The target was 2-iminobutanoate/2-iminopropanoate deaminase.

Target sequence: MKVFSRVTSNERLFMKKEAIYPDTGNKSSAPLSPGIKAGGFIFVSGQVPVDPKTGEIVEGGIEQQTLQTIENISEILEAAGSSLDKVVKCTVFLTDISEFSRMNEVYSSFFCNVPPARSTIEVSKLAIDIKVEIEAVALVD

Starting minibinder sequence: MKEKYKKLIEREFKKAYKKAKRRALKEGEAIIAIKLVNKEIATKEGEKEMEKLAKKYGAEIENFLKKNGLVTLLTLKRSQINQ

In silico complex, binder last:
């Protein structure tokens, strides 16, 4: 028997989480939400350089992949009523750290005014055959 | 599209091209991002203006039109500079 059925008050409104789905692309059955709004923040799942309209990895190198990845973050944030300007933290995962400056060329065009806190690291593999993945945390607008 | 917006597009394209040229001469190829946040530029006319400039300067571009902006990836190869 569980006590969980008894917590339904205003005290739980601040702890409530809301899933955020982009306007484009299909909802997945995978155990993740594209975004989670909670506690005055939006937590954006690691985005990958997949075009949400085609479901395919975008053609090109690190620059094209970084662009699509950040646009996917932007779409999720806009669906939550926020924007890239509200991002306070990014984590950038690269499969090849030698591409850091080329990734950064595109990244900096999106995050130039009080840029977010950031970590950039090299990983041995990402879940699919891509060069970059980025997760983000933004303020609720 | 108003002439001031065409001038803005051209100014930002020239800045990106200068950076791309410097980098492509050193590294063989450069891809530079141009991001313009403006509803008057976020149109097919804005895309066409970028395409016109790319043709004029001999660069390749890829445009990404958004509701409130235009993002352009400018690609320049060393071979395209020394034609």
């Amino acid at each position: 028997m569980k006590v969980f059925s008894r917590v339904t008050s205003n005290e739980r409104l601040f702890m409530k989480k809301e899933a955020i789905y982009p306007d484009t692309g299909n909802k997945s059955s995978a155990p993740l939400s594209p975004g989670i709004k909670a506690g005055g923040f939006i937590f954006v799942s690691g985005q990958v350089p997949v075009d949400p309209k085609t479901g395919e990895i975008v053609e090109g190198g690190i620059e094209q992949q970084t662009l699509q990845t950040i646009e996917n973050i932007s779409e999720i944030l806009e669906a939550a009523g926020s924007s890239l300007d509200k991002v306070v933290k990014c984590t950038v995962f690269l499969t090849d750290i030698s591409e850091f400056s080329r990734m950064n060329e595109v990244y900096s065009s999106f995050f130039c005014n009080v840029p977010p806190a950031r970590s950039t690291i090299e990983v041995s593999k990402l879940a699919i055959d891509i060069k970059v993945e980025i997760e983000a945390v933004a303020l609720v607008d | 599209m108003k002439e001031k917006y065409k001038k803005l597009i051209e100014r930002e394209f020239k800045k990106a091209y200068k950076k791309a040229k410097r980098r492509a001469l050193k590294e063989g190829e450069a891809i530079i991002a141009i991001k313009l946040v403006n509803k008057e530029i976020a149109t097919k006319e804005g895309e066409k203006e970028m395409e016109k400039l790319a043709k004029k300067y001999g660069a390749e571009i890829e445009n990404f039109l958004k509701k409130n902006g235009l993002v352009t990836l400018l690609t320049l190869k060393r071979s395209q500079i020394n034609q």

Every structure and outcome described here was computed, and none was measured.

## Step 1: Ala33→Leu

With Ala33→Leu, in the binder's first strand, the variant scored about level with the starting design, which remained the reference (the best design so far). Alanine had rested against Val106 in a target helix. Leucine added bulk while keeping the position nonpolar, but the variant could not be placed reliably on the target, so its contacts were unknown.

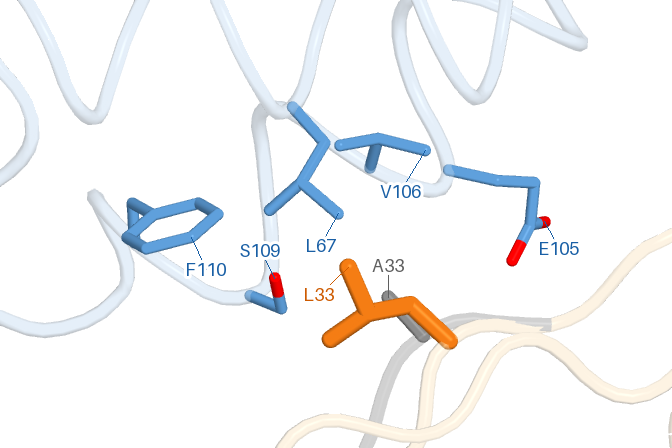
Ala33→Leu, with the old side chain in gray, the new one in orange, and target residues including Glu105 and Val106 in blue. Only one of the repeated predictions is pictured each time, with dashes for its possible hydrogen bonds; the description keeps to bonds found in a majority of the models.

## Step 2: Phe64→Leu

Phe64→Leu, in the second strand, made little difference to predicted binding and was not kept. The phenylalanine ring had lain against target Leu67. Leucine's contacts were uncertain, but the even result suggested that the aromatic ring offered no special advantage.

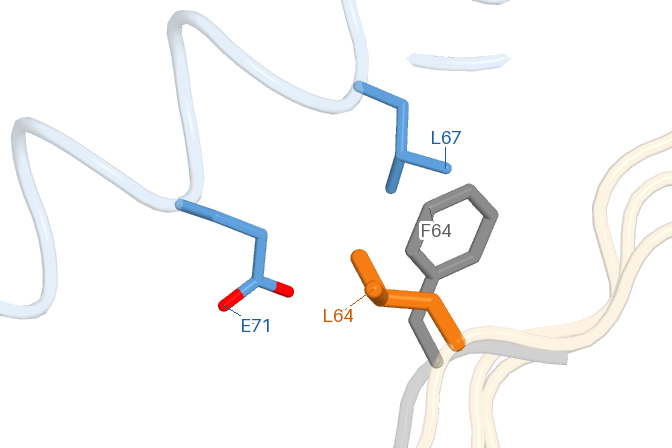
Phe64→Leu beside target Leu67 and Glu71.

## Step 3: Lys19→Val

The first-helix change Lys19→Val scored below the reference and was dropped. Lysine had formed a salt bridge with target Glu105. Valine is short, uncharged and less suited to a helix, so losing the charge pair or weakening the helix could account for the result, although no dependable model of the complex emerged.

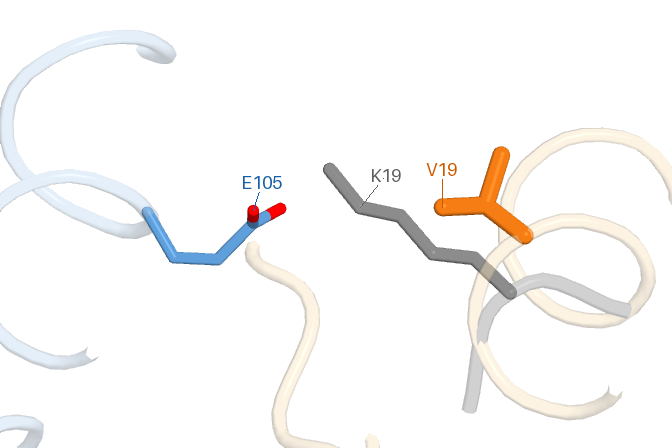
Lys19→Val with target Glu105.

## Step 4: Ile32→Met and Lys35→Arg

Made together in the first strand, Ile32→Met and Lys35→Arg gave a variant predicted to bind worse, and the reference stood. Binder Ile32 had touched target Glu105, while Lys35 had lain along target Ser109 and Phe110. Methionine is more flexible than isoleucine, and arginine keeps lysine's charge on a broader tip. With the new arrangement uncertain, this step alone could not separate their effects.

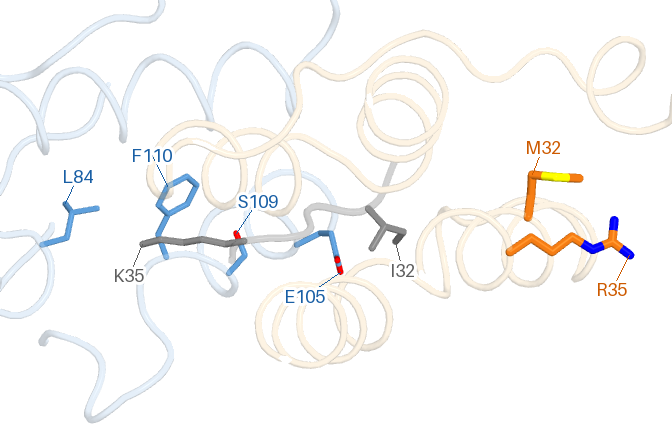
Ile32→Met and Lys35→Arg laid onto the earlier pose, with target Leu84, Glu105, Ser109 and Phe110.

## Step 5: Ala33→Glu

The modelled interface deteriorated with Ala33→Glu, so alanine stayed. Its methyl group had faced the nonpolar side chain of target Val106. Glutamate could not be located with confidence, but because leucine had been tolerated here, the cost of burying a charged, strongly polar group seemed a likelier explanation than size.

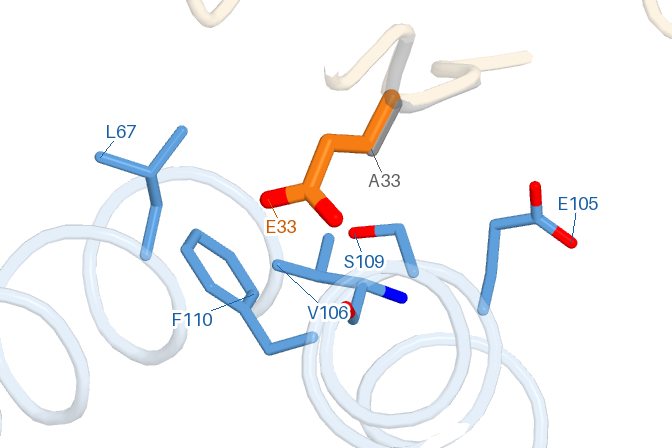
Ala33→Glu superimposed on the earlier pose, near target Glu105, Val106 and Phe110.

## Step 6: Val71→Ala

Val71→Ala, in the third strand, scored below the reference and was set aside. Valine had touched target Leu67 and Phe110, spanning hydrophobic residues on separate helices. Alanine probably left that space underfilled, though the prediction gave no trustworthy geometry to confirm it.

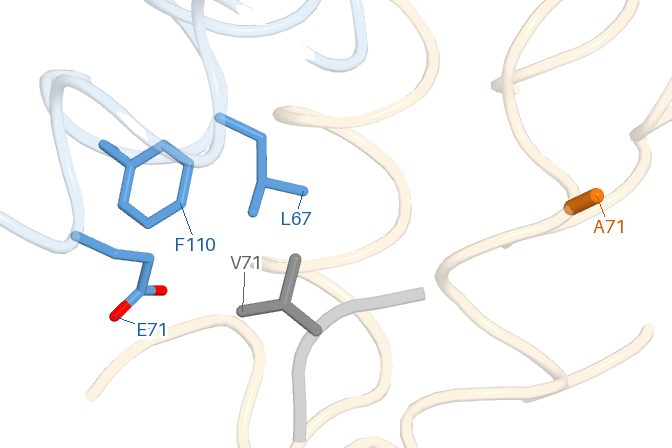
Val71→Ala laid onto the earlier pose, with target Leu67, Glu71 and Phe110.

## Step 7: Ile32→Lys and Leu73→Arg

A variant combining Ile32→Lys and Leu73→Arg was predicted to bind worse, and neither change was retained. Binder Ile32 had contacted target Glu105, and Leu73, in the third strand, had sat against target Gln64 and Leu67. Long, charged side chains may have disrupted this packing despite the acidic target residues nearby. The binding mode was unresolved, and neither change could be blamed individually.

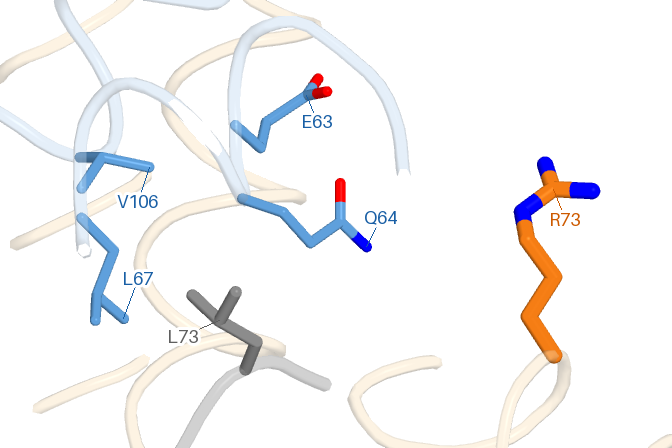
Leu73→Arg overlaid on the earlier pose, with target Glu63, Gln64, Leu67 and Val106.

## Step 8: Lys35→Arg

On its own, Lys35→Arg scored far above the reference and was carried forward. Arginine preserved lysine's packing against target Ser109 and Phe110 and added a hydrogen bond to the Ser109 backbone. Its longer reach and flat guanidinium group, rich in hydrogen-bond donors, probably suited this part of the target helix. The result also pointed to Ile32→Met as the harmful member of the pair in step 4.

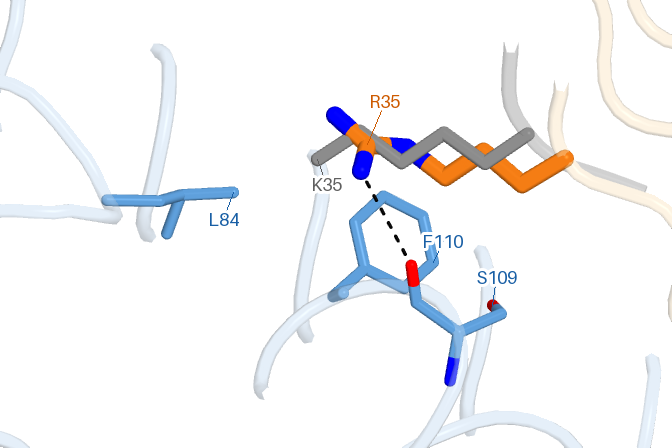
Lys35→Arg beside target Leu84, Ser109 and Phe110.

## Step 9: Val71→Ala

When Val71→Ala was repeated in the binder carrying Arg35, the modelled interface deteriorated sharply, and valine was retained. In this reference valine touched target Leu67, whereas the alanine variant had no well-defined placement. Arginine at position 35 evidently could not make up for the smaller side chain.

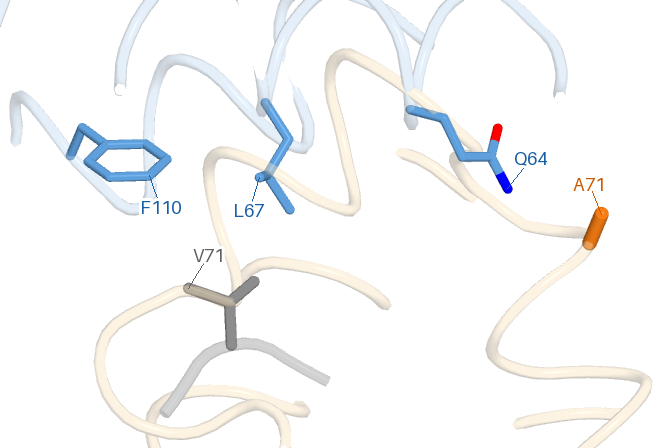
Val71→Ala set onto the earlier pose, with target Gln64, Leu67 and Phe110.

## Step 10: Phe64→Asn and Ser79→Glu

The modelled interface improved with Phe64→Asn and Ser79→Glu, and both entered the reference. Asparagine, though smaller and polar, still lay against target Leu67, and binder Val71 regained contact with target Phe110. Position 79, in a binder loop, had no consistent target contact before or after. Removing the ring may have let the sheet settle differently, but no variant isolated either change.

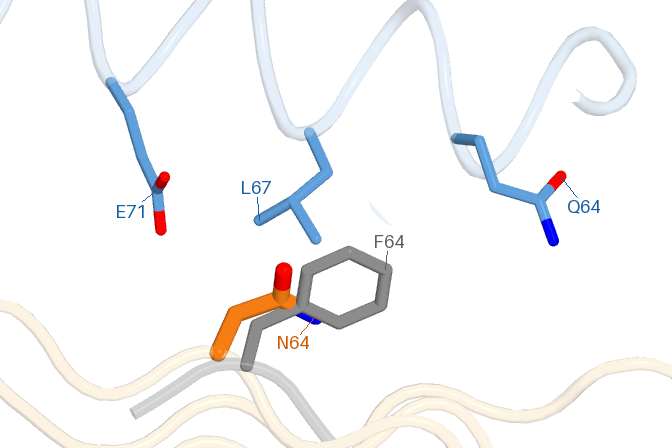
Phe64→Asn with target Gln64, Leu67 and Glu71.

## Step 11: Lys67→Leu

Lys67→Leu, in a binder loop, was predicted to bind far worse and was discarded. Lysine had made a salt bridge with target Asp23, while leucine only grazed target Glu71 and Ser74. The change apparently gave up a charge pair and left a hydrophobic side chain beside polar residues that offered it little packing.

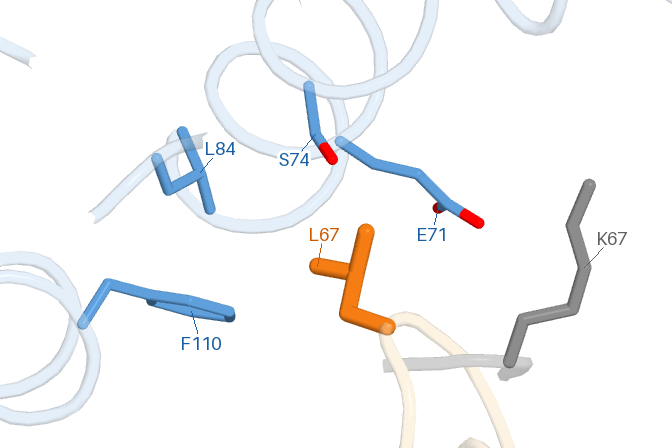
Lys67→Leu, with the old binder laid onto the new pose, near target Glu71 and Ser74.

## Step 12: Ala33→Asn

Ala33→Asn scored far below the reference, which was left unchanged. Alanine had fitted against target Val106 while its backbone formed a hydrogen bond with target Glu105. The variant's own contacts could not be established. Taken with the results for leucine and glutamate, the loss suggested that this close-packed site disfavored polar side chains, even uncharged ones.

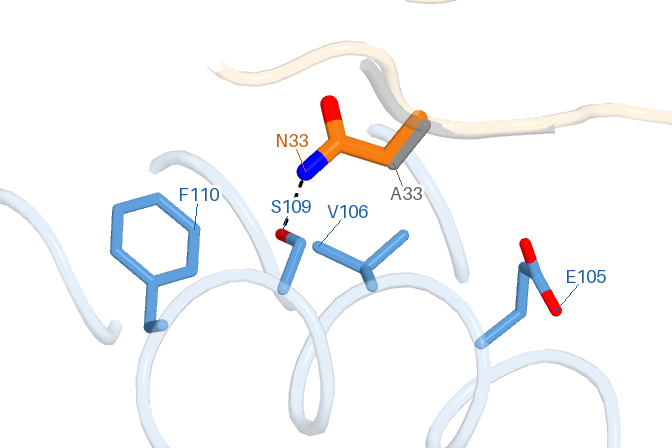
Ala33→Asn among target Glu105, Val106, Ser109 and Phe110.

## Step 13: Asn82→Lys

Near the binder's C-terminus, Asn82→Lys left the modelled interface about as good as before and was not adopted. Neither residue at this loop position engaged the target consistently, so the added charge presumably had no partner there.

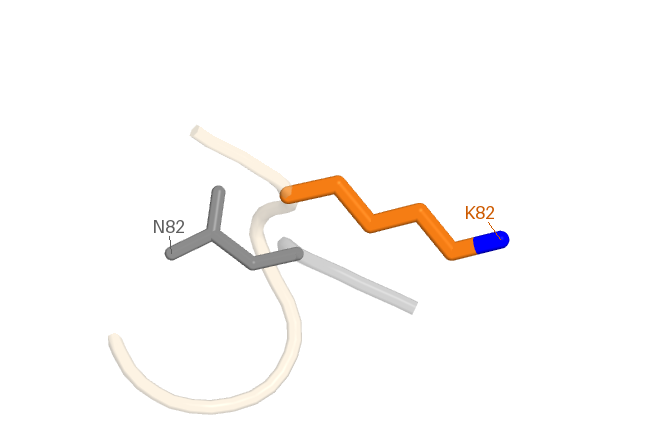
Asn82→Lys, with no target residue close enough to be drawn.

## Step 14: Ile31→Lys and Arg35→Tyr

The first-strand pair Ile31→Lys and Arg35→Tyr caused a large deterioration of the modelled interface and was rejected. In the reference, binder Ile31 leaned on target Glu63, and Arg35 on target Ser109 and Phe110. Lysine replaced a branched residue well suited to a strand, and tyrosine replaced a flexible cation with a rigid, neutral ring. Either could have been responsible, and the predicted complex was too uncertain to tell.

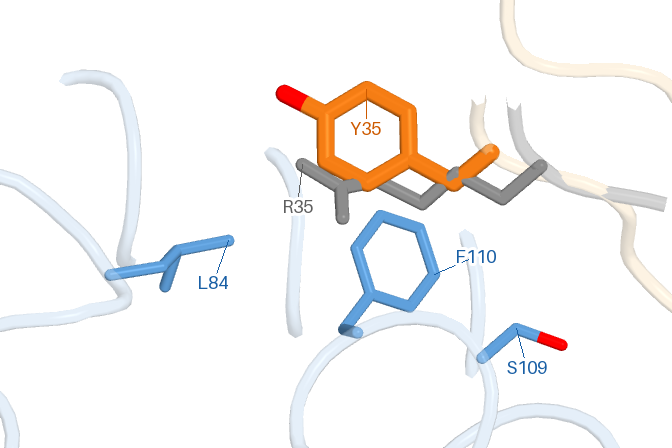
Arg35→Tyr with target Leu84, Ser109 and Phe110.

## Step 15: Val71→Tyr

With Val71→Tyr the binder was predicted to bind far worse, so valine stayed. Tyrosine kept valine's contacts with target Leu67 and Phe110 and also reached target Glu71, but binder Asn68 lost its hydrogen bond to target Ser74. The large ring may have displaced the neighboring loop, costing more than the extra contact supplied.

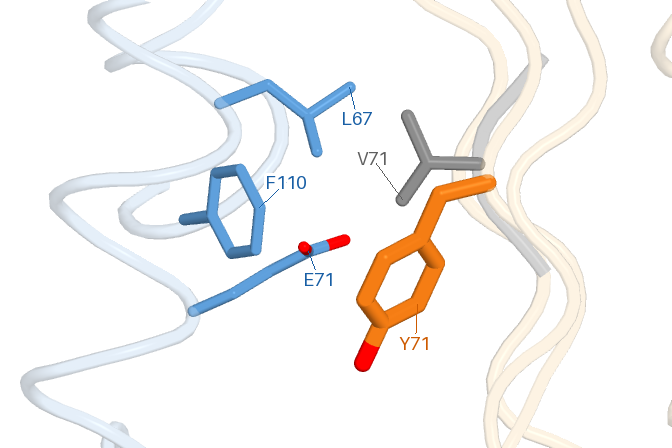
Val71→Tyr beside target Leu67, Glu71 and Phe110.

## Step 16: Lys66→Ile

The loop change Lys66→Ile scored far below the reference and went no further. Lysine had lain against target Glu71, placing a positive side chain beside a negative one. Isoleucine offers a carboxylate neither a charge nor a side-chain hydrogen bond. That mismatch was a plausible cause, although the variant's position on the target remained doubtful.

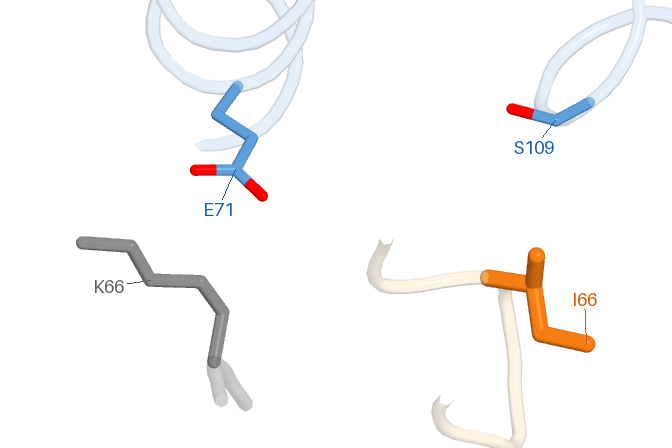
Lys66→Ile laid onto the earlier pose, with target Glu71 and Ser109.

## Step 17: Ile32→Tyr

The modelled interface deteriorated greatly with Ile32→Tyr, and isoleucine was kept. Tyrosine still touched target Glu105, but that glutamate lost its salt bridges to binder Lys19 and Arg23 and its hydrogen bond to the backbone of binder Ala33. Arg23 instead formed a hydrogen bond with target Ser101. The bulky ring seemed to have disturbed the polar network around Glu105, which isoleucine's compact shape had accommodated.

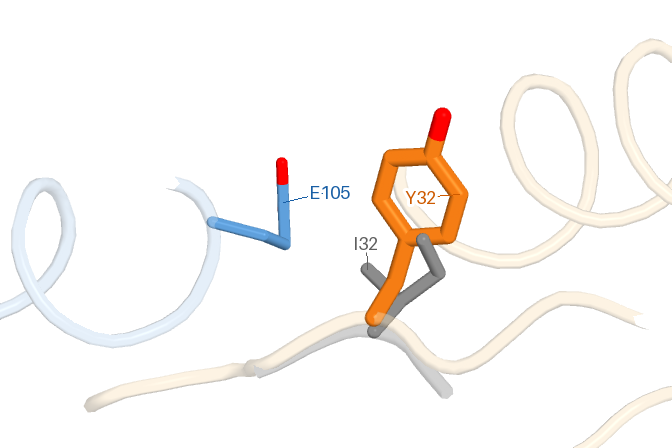
Ile32→Tyr next to target Glu105.

## Step 18: Val71→Ala

Val71→Ala, now in the binder that also carried Asn64 and Glu79, scored below the reference and was not kept. Where valine had fitted against target Leu67 and Phe110, alanine merely brushed target Leu67 and Glu71. The hydrogen bond from binder Asn68 to target Ser74 also disappeared, as it had with tyrosine. Valine's intermediate size therefore appeared both to fill the hydrophobic site and to help position the loop.

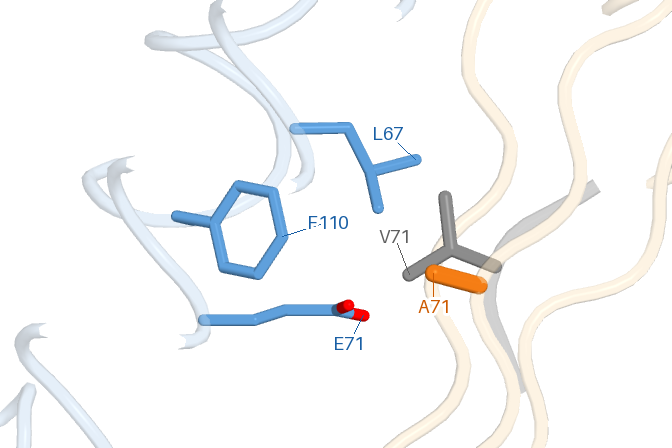
Val71→Ala with target Leu67, Glu71 and Phe110.

## Step 19: Lys66→Ser

The Lys66→Ser variant was predicted to bind better and became the reference. Lysine had simply rested against target Glu71, whereas serine formed a hydrogen bond with it. Binder Ala33 also gained packing against target Glu105. A short hydroxyl side chain may have satisfied the carboxylate while permitting a closer fit, a reading consistent with the poor result for nonpolar isoleucine.

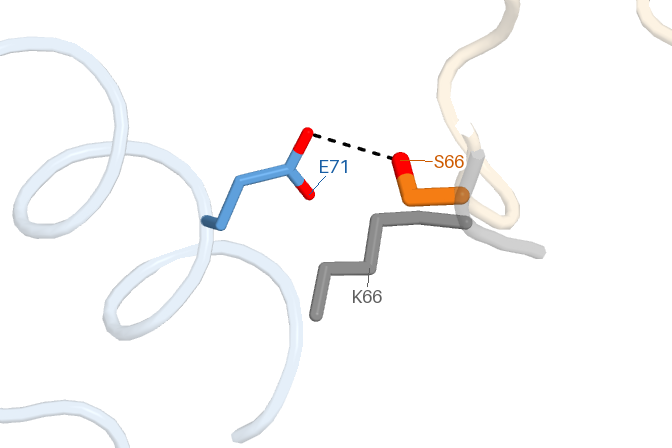
Lys66→Ser with target Glu71.

## The final design

The best design overall came from step 19. It carried Lys35→Arg, Phe64→Asn, Lys66→Ser and Ser79→Glu, scored far above the starting design, and had a confidently predicted interface.

Final sequence: MKEKYKKLIEREFKKAYKKAKRRALKEGEAIIAIRLVNKEIATKEGEKEMEKLAKKYGAEIENNLSKNGLVTLLTLKREQINQ

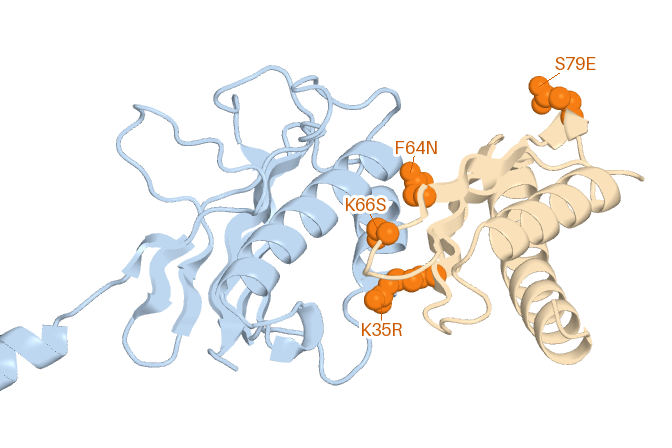
The whole final complex, with the target in pale blue, the binder in pale orange, and the side chains that differ from the start as orange spheres.

## What the predictions favored

The predictions favored a binder that laid its sheet across the target's helices, with nonpolar side chains over target Leu67, Val106 and Phe110. At binder position 71, valine scored above both a smaller and a much larger residue. Position 33 suited alanine and tolerated leucine in the starting design. Binder Ile31 and Leu73 extended the packing to the region of target Glu63 and Gln64, although neither was changed in isolation.

Around this patch, the models favored polar partners for the target's polar groups. Binder Lys19 and Arg23 supplied positive charges to target Glu105, with compact, branched Ile32 alongside. Arginine at position 35, reaching the backbone of target Ser109, gave the largest predicted gain. In the binder's loop, Ser66 and Asn68 formed hydrogen bonds with target Glu71, and Asn68 also with target Ser74, while binder Glu62 bonded to target Gln64. Position 64 did not need an aromatic ring, though the benefit of asparagine was never separated from that of Ser79→Glu.

The predictions argued against polar side chains at binder position 33, methionine or tyrosine at 32, a marked change of size at 71, and hydrophobic replacements at 19, 66 or 67, each of which had faced an acidic target residue.